# Side-chain swaps in a minibinder against a DUF6965 protein

The starting design is a 65-residue minibinder that lays two helices across a mostly helical face of its target, a DUF6965 domain-containing protein from Bacteroidota.

Target sequence: MNYSSKAEWSAELTRLKQFFSTTEIPAPGEHQIDEASKIKDLKIAIQTFMTRAEDNVGNPVFQGTLYGLQKIEKYIEKYNASK

Starting binder: SDDDEESADEIPSMIYNELEHIRKLLDSSIREAESSGGSSSSRSLLSQLREDRRIIERLASKFRP

Structure prediction before any mutation:
């Protein structure tokens, strides 16, 4: 997605913030240490990319950051739908 | 393999491919900013983009099939 206006960027960011604040991040299985590492890195990416997108509203240089949030959302949606 | 229940074991591979796409986008943004040079605002922007690229690279490597 190419979000060229500040309004479109802010609306998408607000939607993503609501999603991440209301949706459980997948938890690792008790016996899967590499799953815990994946979940930790997902949480770091969400936190960091959300801050980046908030600080750089409408800046096309950070399109990859916003797109990264959308892909993480898609992963969580698919994971939660499959369980 | 046609629906999401059968794709659950493939979800890490699907996100790996998408994260690699994001890494390439961030890499392009970094290369463009490096070509622009030279202000303190540009250096701060580059530092942020480079950190985001490192985060995506690490995440992608953990989802690599």
């Amino acid at each position: 997605m190419n979000y060229s206006s500040k309004a479109e960027w802010s609306a998408e960011l607000t939607r993503l913030k609501q999603f991440f604040s209301t949706t459980e991040i997948p938890a690792p299985g008790e016996h899967q240490i590499d799953e815990a590492s994946k979940i930790k890195d997902l949480k770091i990416a969400i936190q960091t990319f959300m801050t980046r997108a908030e600080d750089n509203v409408g800046n096309p240089v950070f399109q990859g950051t916003l797109y990264g949030l959308q892909k993480i959302e898609k992963y969580i949606e698919k994971y939660n739908a499959s369980k | 393999s046609d629906d999401d229940e059968e794709s659950a074991d493939e979800i890490p591979s699907m996100i790996y491919n998408e994260l690699e796409h994001i890494r390439k986008l961030l890499d392009s943004s970094i290369r463009e900013a490096e070509s622009s040079g030279g202000s303190s605002s540009s250096r701060s922007l580059l530092s942020q983009l480079r950190e985001d690229r490192r985060i995506i690279e690490r995440l992608a490597s953990k989802f690599r099939p």

Binder helix 1 runs along the target from Y79 and Y75, past K71, to V61. Helix 2 returns over target F62, R52 and F49 and ends near target D41 and L42. All structures and binding outcomes here are computed predictions, with no measurements behind them.

Each mutant is built on, and compared with, the best design so far, called the baseline. Swaps always name binder residues.

## 1. P12R/S44R

Binder P12, in helix 1, grazes target K38, while S44, in helix 2, has no stable partner. The binder bearing P12R/S44R is predicted to stick to the target better than the starting design, and it becomes the baseline.

The new R12 forms a salt bridge with target E35 and rests on P28, despite the nearby positive charge of K38. The pose shifts, bringing binder A8 and I11 against the target's P26–P28 loop. Binder R44 finds no partner, so R12 is the likelier contributor.

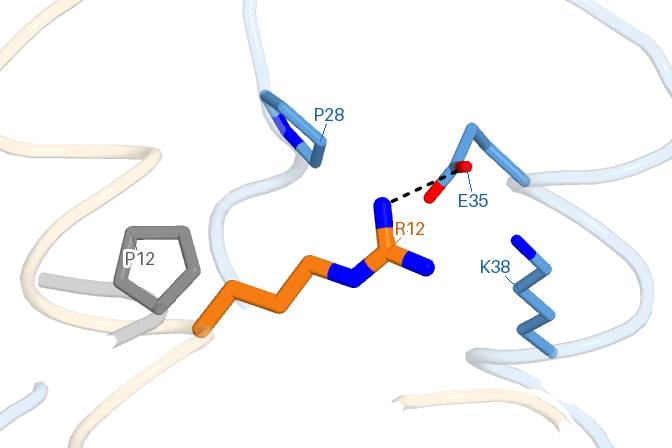
P12R beside target P28, E35 and K38, with the old side chain gray, the new one orange and target residues blue. Only one of the repeated predictions is pictured each time, with dashes for its possible hydrogen bonds; the description keeps to bonds found in a majority of the models.

## 2. E18S/E51N

Binder E18, in helix 1, lies against target I72, salt-bridges K71 and hydrogen-bonds to Y75. Binder E51, in helix 2, only brushes target R52. Predicted binding after E18S/E51N is reduced.

The new S18 keeps only a plain contact with target K71, N51 remains marginal, and the pose shifts. Serine is probably too short to span this site.

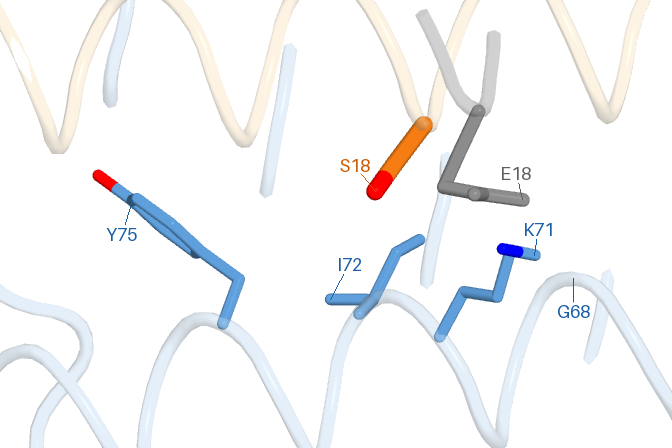
E18S with target G68, K71, I72 and Y75.

## 3. D52A/I56V

In the middle of helix 2, binder D52 salt-bridges target R52, and both D52 and I56 lean on target F49. The binder with D52A/I56V is a far weaker predicted hit than the baseline.

No reliable pose emerges, so new contacts cannot be assigned. Removing the charge pair and shrinking the cover over target F49 could both contribute.

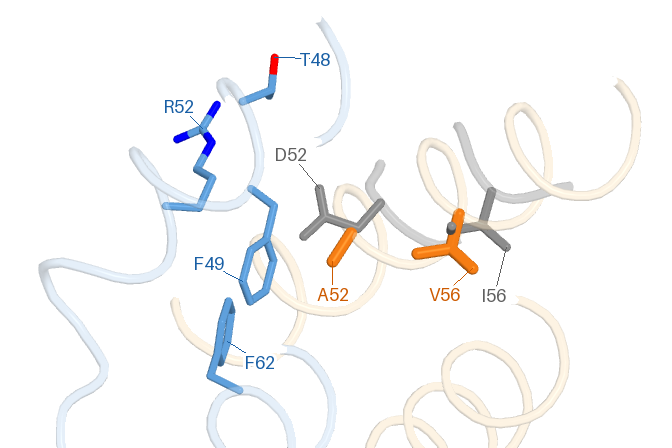
D52A and I56V with target T48, F49, R52 and F62.

## 4. E18K/D52R

Binder E18 and D52 pair with target K71 and R52, respectively. As long as E18K/D52R is included, the binder is expected to underperform the baseline by a wide margin.

The mutant cannot be placed on the target with confidence. Each swap puts a positive charge where an acid faced a basic residue, which makes repulsion a plausible cause.

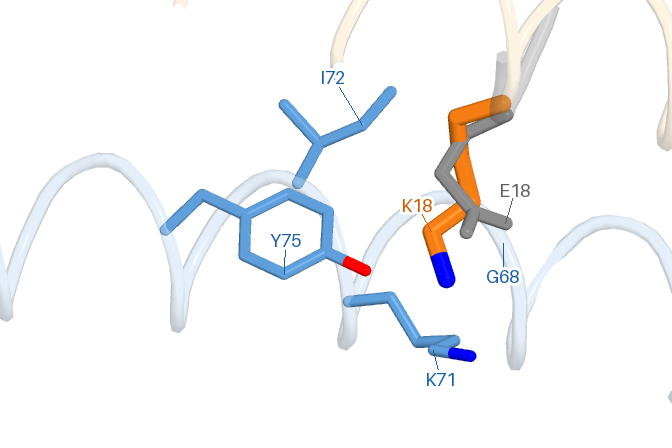
E18K, laid onto the earlier design's pose, with target G68, K71, I72 and Y75.

## 5. E18K/L25V/E51Q

Binder E18 engages target K71, I72 and Y75, L25 covers target G64 further along helix 1, and E51 skims target R52. The binder bearing these swaps is predicted to stick far worse than the baseline.

The new K18 sits beside the like-charged target K71 and loses I72 and Y75. Binder V25 hardly reaches the surface, although Q51 gains a hydrogen bond to target R52. The charge reversal is the leading suspect, but it is not tested alone.

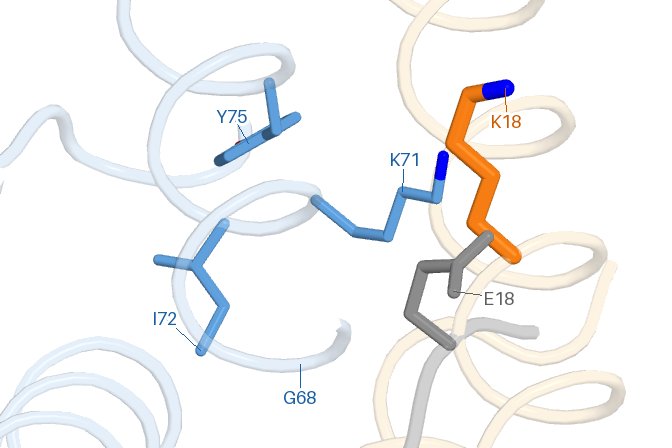
E18K with target G68, K71, I72 and Y75.

## 6. D4L/D52E/F63H

Binder D4, in the N-terminal loop, salt-bridges target K83, and D52 meets target F49 and R52. At the end of helix 2, F63 rests on target K38 and L42. Computed binding after D4L/D52E/F63H is sharply reduced.

In a shifted pose, L4 touches target Y79, and E52 keeps the salt bridge but leaves target F49. Binder H63 trades target L42 for a hydrogen bond to D41. Lost nonpolar contact and the lost loop salt bridge may both matter.

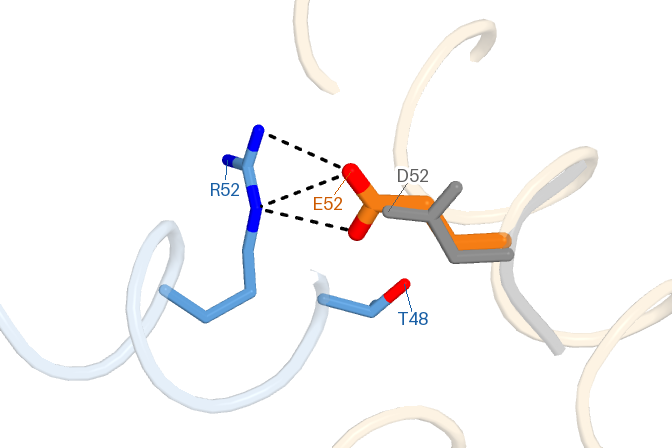
D52E with target T48 and R52, the old binder laid onto the new pose.

## 7. L25A/L59I

Binder L25 covers target G64, and L59, late in helix 2, sits against target D41 and L42. The binder with L25A/L59I is a weaker predicted hit than the baseline.

The new A25 makes no lasting contact, and I59 keeps target D41 but loses L42. Leucine's reach and shape seem to suit both sites, as alanine is shorter and isoleucine branches closer to the backbone.

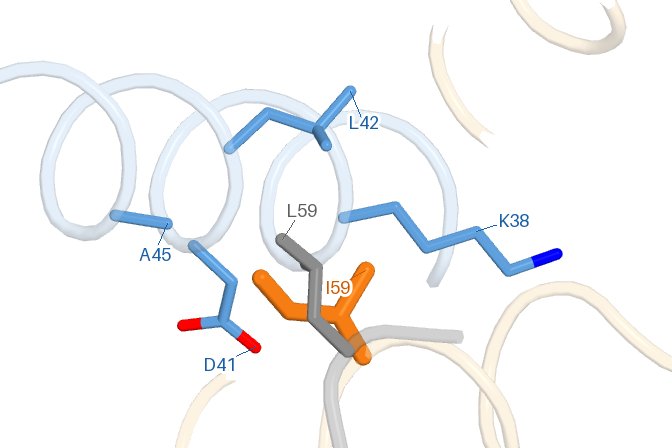
L59I with target K38, D41, L42 and A45.

## 8. E5Y/E51R/L59Y

Binder E5, in the loop, grazes target G29, E51 grazes target R52, and L59 contacts target D41 and L42. With these swaps included, the binder is expected to fall far short of the baseline.

Neither Y5 nor R51 holds a contact. Binder Y59 reaches target P28, K38, I39 and L42 and hydrogen-bonds to the P26 backbone, while the pose shifts and binder A8 and I11 lose their hold on that loop. The bulky tyrosine appears to gain its contacts at the expense of helix 1.

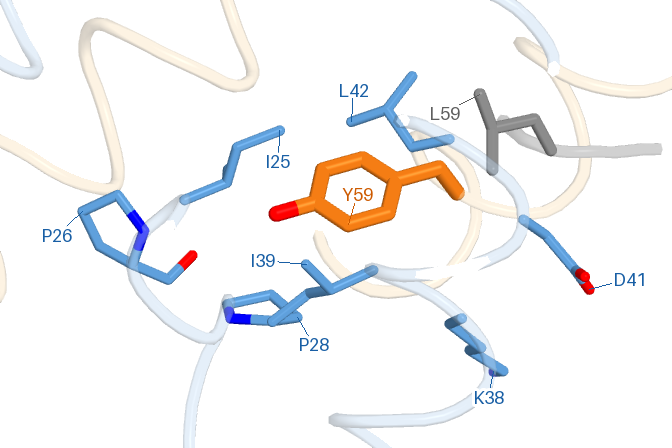
L59Y with target I25, P26, P28, K38, I39, D41 and L42.

## 9. A8G/L45F

Binder A8, early in helix 1, touches target P28 and Y79, and L45, early in helix 2, touches target F62. The binder bearing A8G/L45F is predicted to stick about as well as the baseline, which is retained.

The new G8 has only a faint hold on alanine's partners, whereas F45 lies against target N59 as well as F62. A small loss and a small gain may cancel, or neither may matter much.

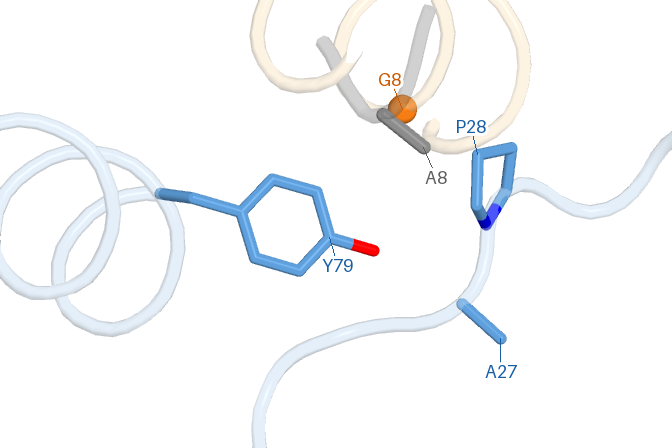
A8G with target A27, P28 and Y79.

## 10. A8E/E51M/D52F

Binder A8 meets target P28 and Y79, E51 lies at the edge of target R52, and D52 salt-bridges that arginine beside target F49. Modelled binding after A8E/E51M/D52F is greatly reduced.

The new E8 hydrogen-bonds to target Y79, M51 has no stable partner, and F52 settles among target A45, F49 and T65. The ring finds nonpolar company but cannot pair with target R52, which is a likely part of the cost.

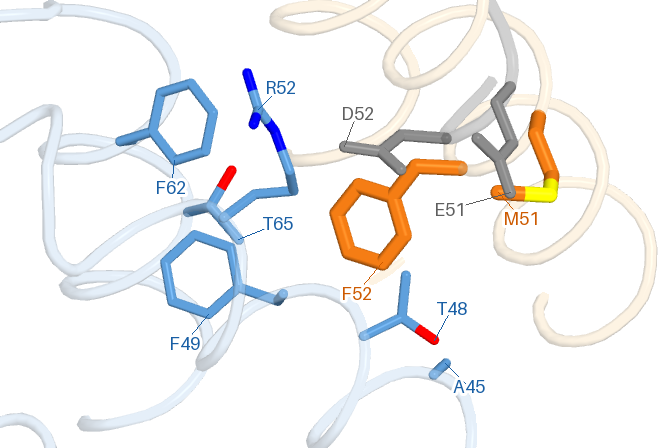
D52F and E51M with target A45, T48, F49, R52, F62 and T65.

## 11. E5P/L49Y

Binder E5 makes only glancing contact with target G29, and L49, in helix 2, rests on target F62. The binder with E5P/L49Y is a stronger predicted hit and becomes the baseline.

The new Y49 lies against target V61 and F62 and hydrogen-bonds to N59, while binder P5 has no regular partner in this model. Tyrosine probably supplies the gain, since its ring and hydroxyl suit a hydrophobic patch with a polar rim.

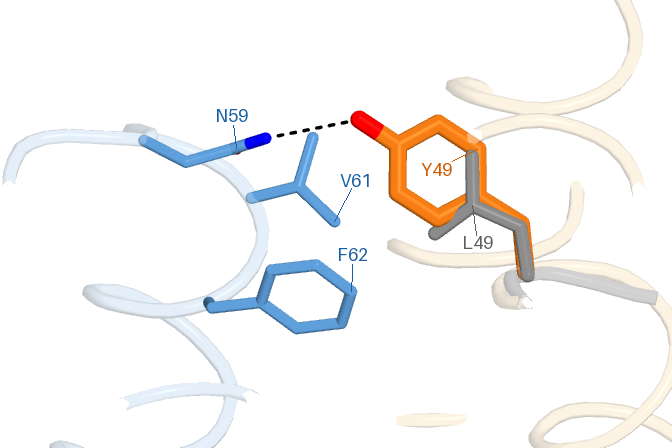
L49Y with target N59, V61 and F62.

## 12. S29M/I56Y

Binder S29, late in helix 1, touches target V61, and I56 sits on target F49. As long as S29M/I56Y is included, the binder is expected to underperform the baseline.

The new M29 keeps the same partner, but Y56 only skims target A45, F49 and T65. Binder I22 also loses contact with target F49, suggesting that tyrosine fits this central site less snugly than isoleucine.

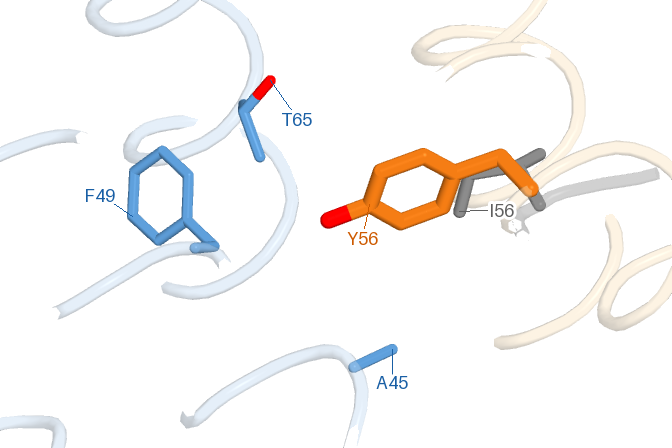
I56Y with target A45, F49 and T65.

## 13. D2L/A8V/I11L

Binder D2, in the loop, has no stable contact. In helix 1, A8 touches target P28, and I11 touches target Y75 and Y79. The binder bearing D2L/A8V/I11L is predicted to stick better than the baseline and replaces it.

The new V8 spreads over target P26, A27, P28 and Y79, L11 adds target P26 and I76, and L2 stays free. Together, V8 and L11 appear to fill the space between the target's loop and its last helix more completely.

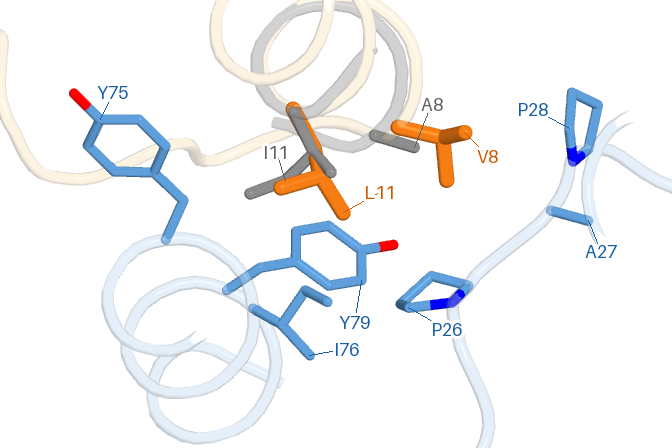
I11L and A8V with target P26, A27, P28, Y75, I76 and Y79.

## 14. V8P/Q48E

Binder V8 contacts the target's P26–P28 loop and Y79. In helix 2, Q48 lies along target R52 and hydrogen-bonds to N56. Predicted binding after V8P/Q48E is reduced.

The new P8 loses target P26 and A27, whereas E48 keeps glutamine's contacts. Looser packing against the loop is the visible explanation, though the added charge at position 48 may also count.

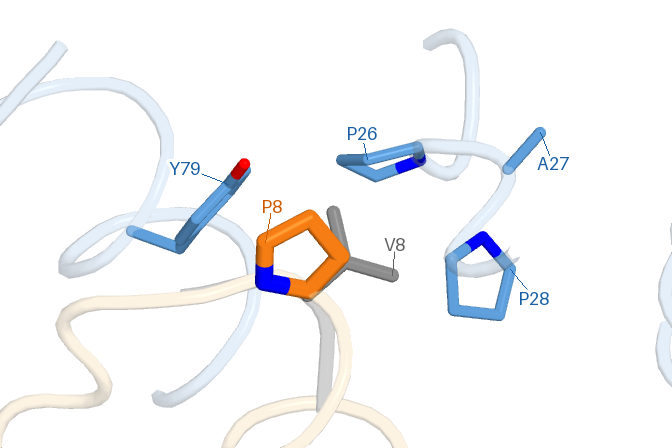
V8P with target P26, A27, P28 and Y79.

## 15. E18Q/R44L

Binder E18 spans target K71, I72 and Y75, and R44 now hydrogen-bonds to target N56. The binder with E18Q/R44L is a comparable predicted hit to the baseline and is not carried forward.

The new Q18 gives up the salt bridge but preserves the packing and the hydrogen bond to target Y75. Binder L44 is unengaged, and target N56 loses its hydrogen bonds from positions 44 and 48. Reach and hydrogen bonding therefore seem more important at position 18 than negative charge.

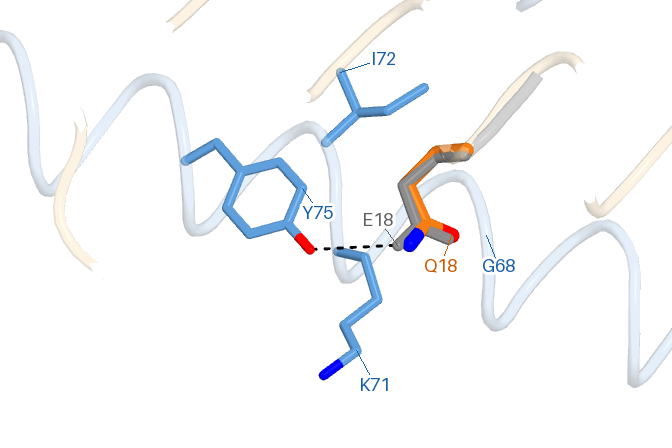
E18Q with target G68, K71, I72 and Y75.

## 16. Y49L/D52S

Binder Y49 engages target N59, V61 and F62, and binder D52 engages target F49 and R52. With Y49L/D52S included, the binder is expected to trail the baseline.

Leucine retains the nonpolar contacts but lacks the hydrogen bond to target N59. Serine only brushes target R52 and F62, with no salt bridge, and binder I22 and I56 come off target F49. Either swap could account for the decline.

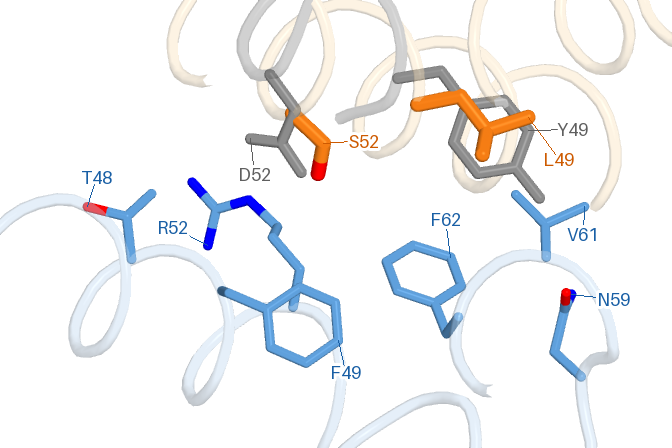
Y49L and D52S with target T48, F49, R52, N59, V61 and F62.

## 17. L45I/D52E

Binder L45 lightly touches target N56, N59 and F62, while D52 leans on target F49 and salt-bridges R52. The binder bearing L45I/D52E is predicted to stick about as well as the baseline, which stays in place.

The new I45 remains peripheral, and E52 keeps the salt bridge without aspartate's packing. The charge thus looks like the main requirement here. This also hints that the drop in mutant 6 owes more to D4L or F63H, although the baselines differ.

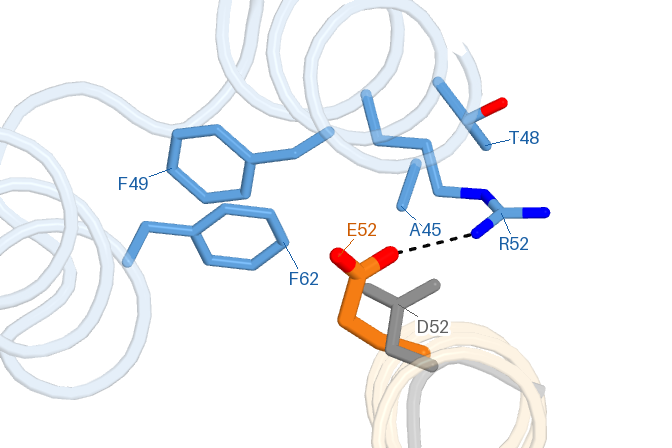
D52E with target A45, T48, F49, R52 and F62.

## 18. D3I/R12L

Binder D3, in the loop, grazes target Y75 and K78, and R12 salt-bridges target E35 near K38. Computed binding after D3I/R12L is reduced.

The new I3 stays marginal, and L12 touches target E35 without balancing its charge. Binder D9 also comes close to that glutamate, so an attraction seems to give way to a repulsion.

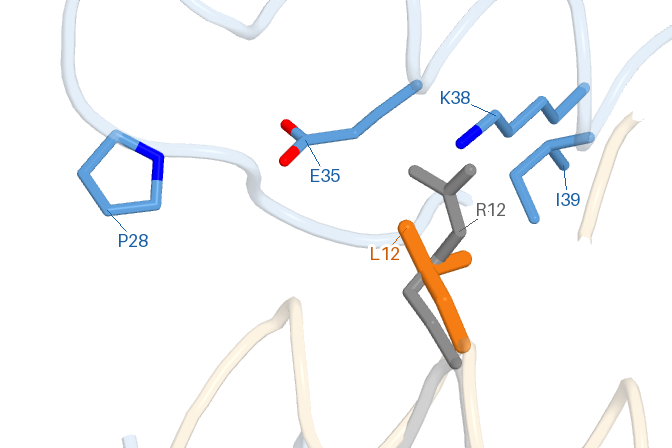
R12L with target P28, E35, K38 and I39.

## 19. D4V/Q48R

Binder D4 now salt-bridges target K78, and Q48 contacts target R52 and hydrogen-bonds to N56. As long as D4V/Q48R is included, the binder is expected to underperform the baseline.

The new V4 still touches target K78 but cannot pair with its charge. Binder R48 lies against target R52 and loses the hydrogen bond. Since mutant 15 tolerates losing that bond, the missing salt bridge or the adjacent arginines are likelier causes.

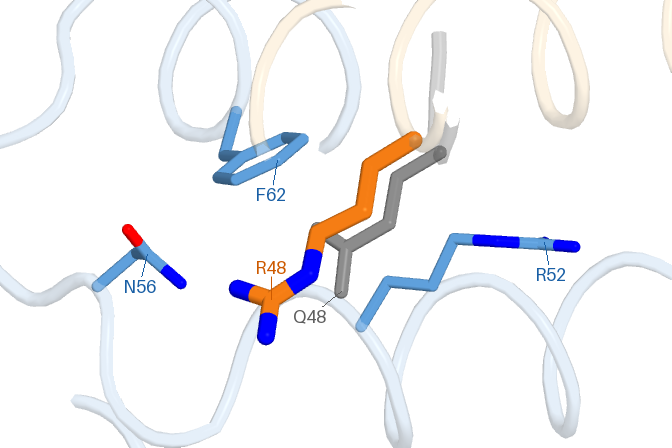
Q48R with target R52, N56 and F62.

## The final design

The best design is mutant 13, which carries D2L/E5P/A8V/I11L/P12R/S44R/L49Y relative to the start. It is predicted to bind far better than the starting design, and its interface is modelled with confidence.

Final binder: SLDDPESVDELRSMIYNELEHIRKLLDSSIREAESSGGSSSSRRLLSQYREDRRIIERLASKFRP

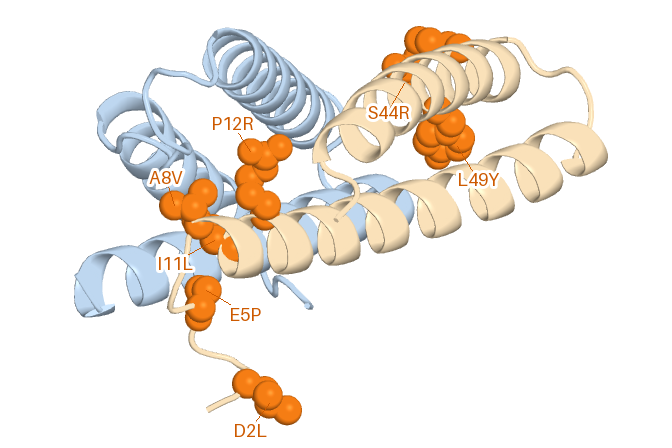
The final complex, with the target pale blue, the binder pale orange and side chains that differ from the start as orange spheres.

## What this target wants from a binder

Every mutant combines swaps, so preferences at single positions are inferences. The predictions most consistently favor an acid at binder position 52, facing target R52. They also favor glutamate or glutamine at 18 to reach target K71 and Y75, arginine at 12 opposite target E35, and possibly an acid at 4 near target K78.

For packing, the predictions favor valine at binder position 8 and leucine at 11, between the target's P26–P28 loop and Y79. Tyrosine at 49 suits target N59, V61 and F62. The original binder L25, I56, L59 and F63 appear worth keeping over target G64, F49 and L42, while peripheral positions 44 and 45 look tolerant.

The predictions disfavor a positive charge at binder position 18 or 52, any loss of the acid at 52, short side chains at 18 or 25, proline at 8, and bulky tyrosine at 56 or 59.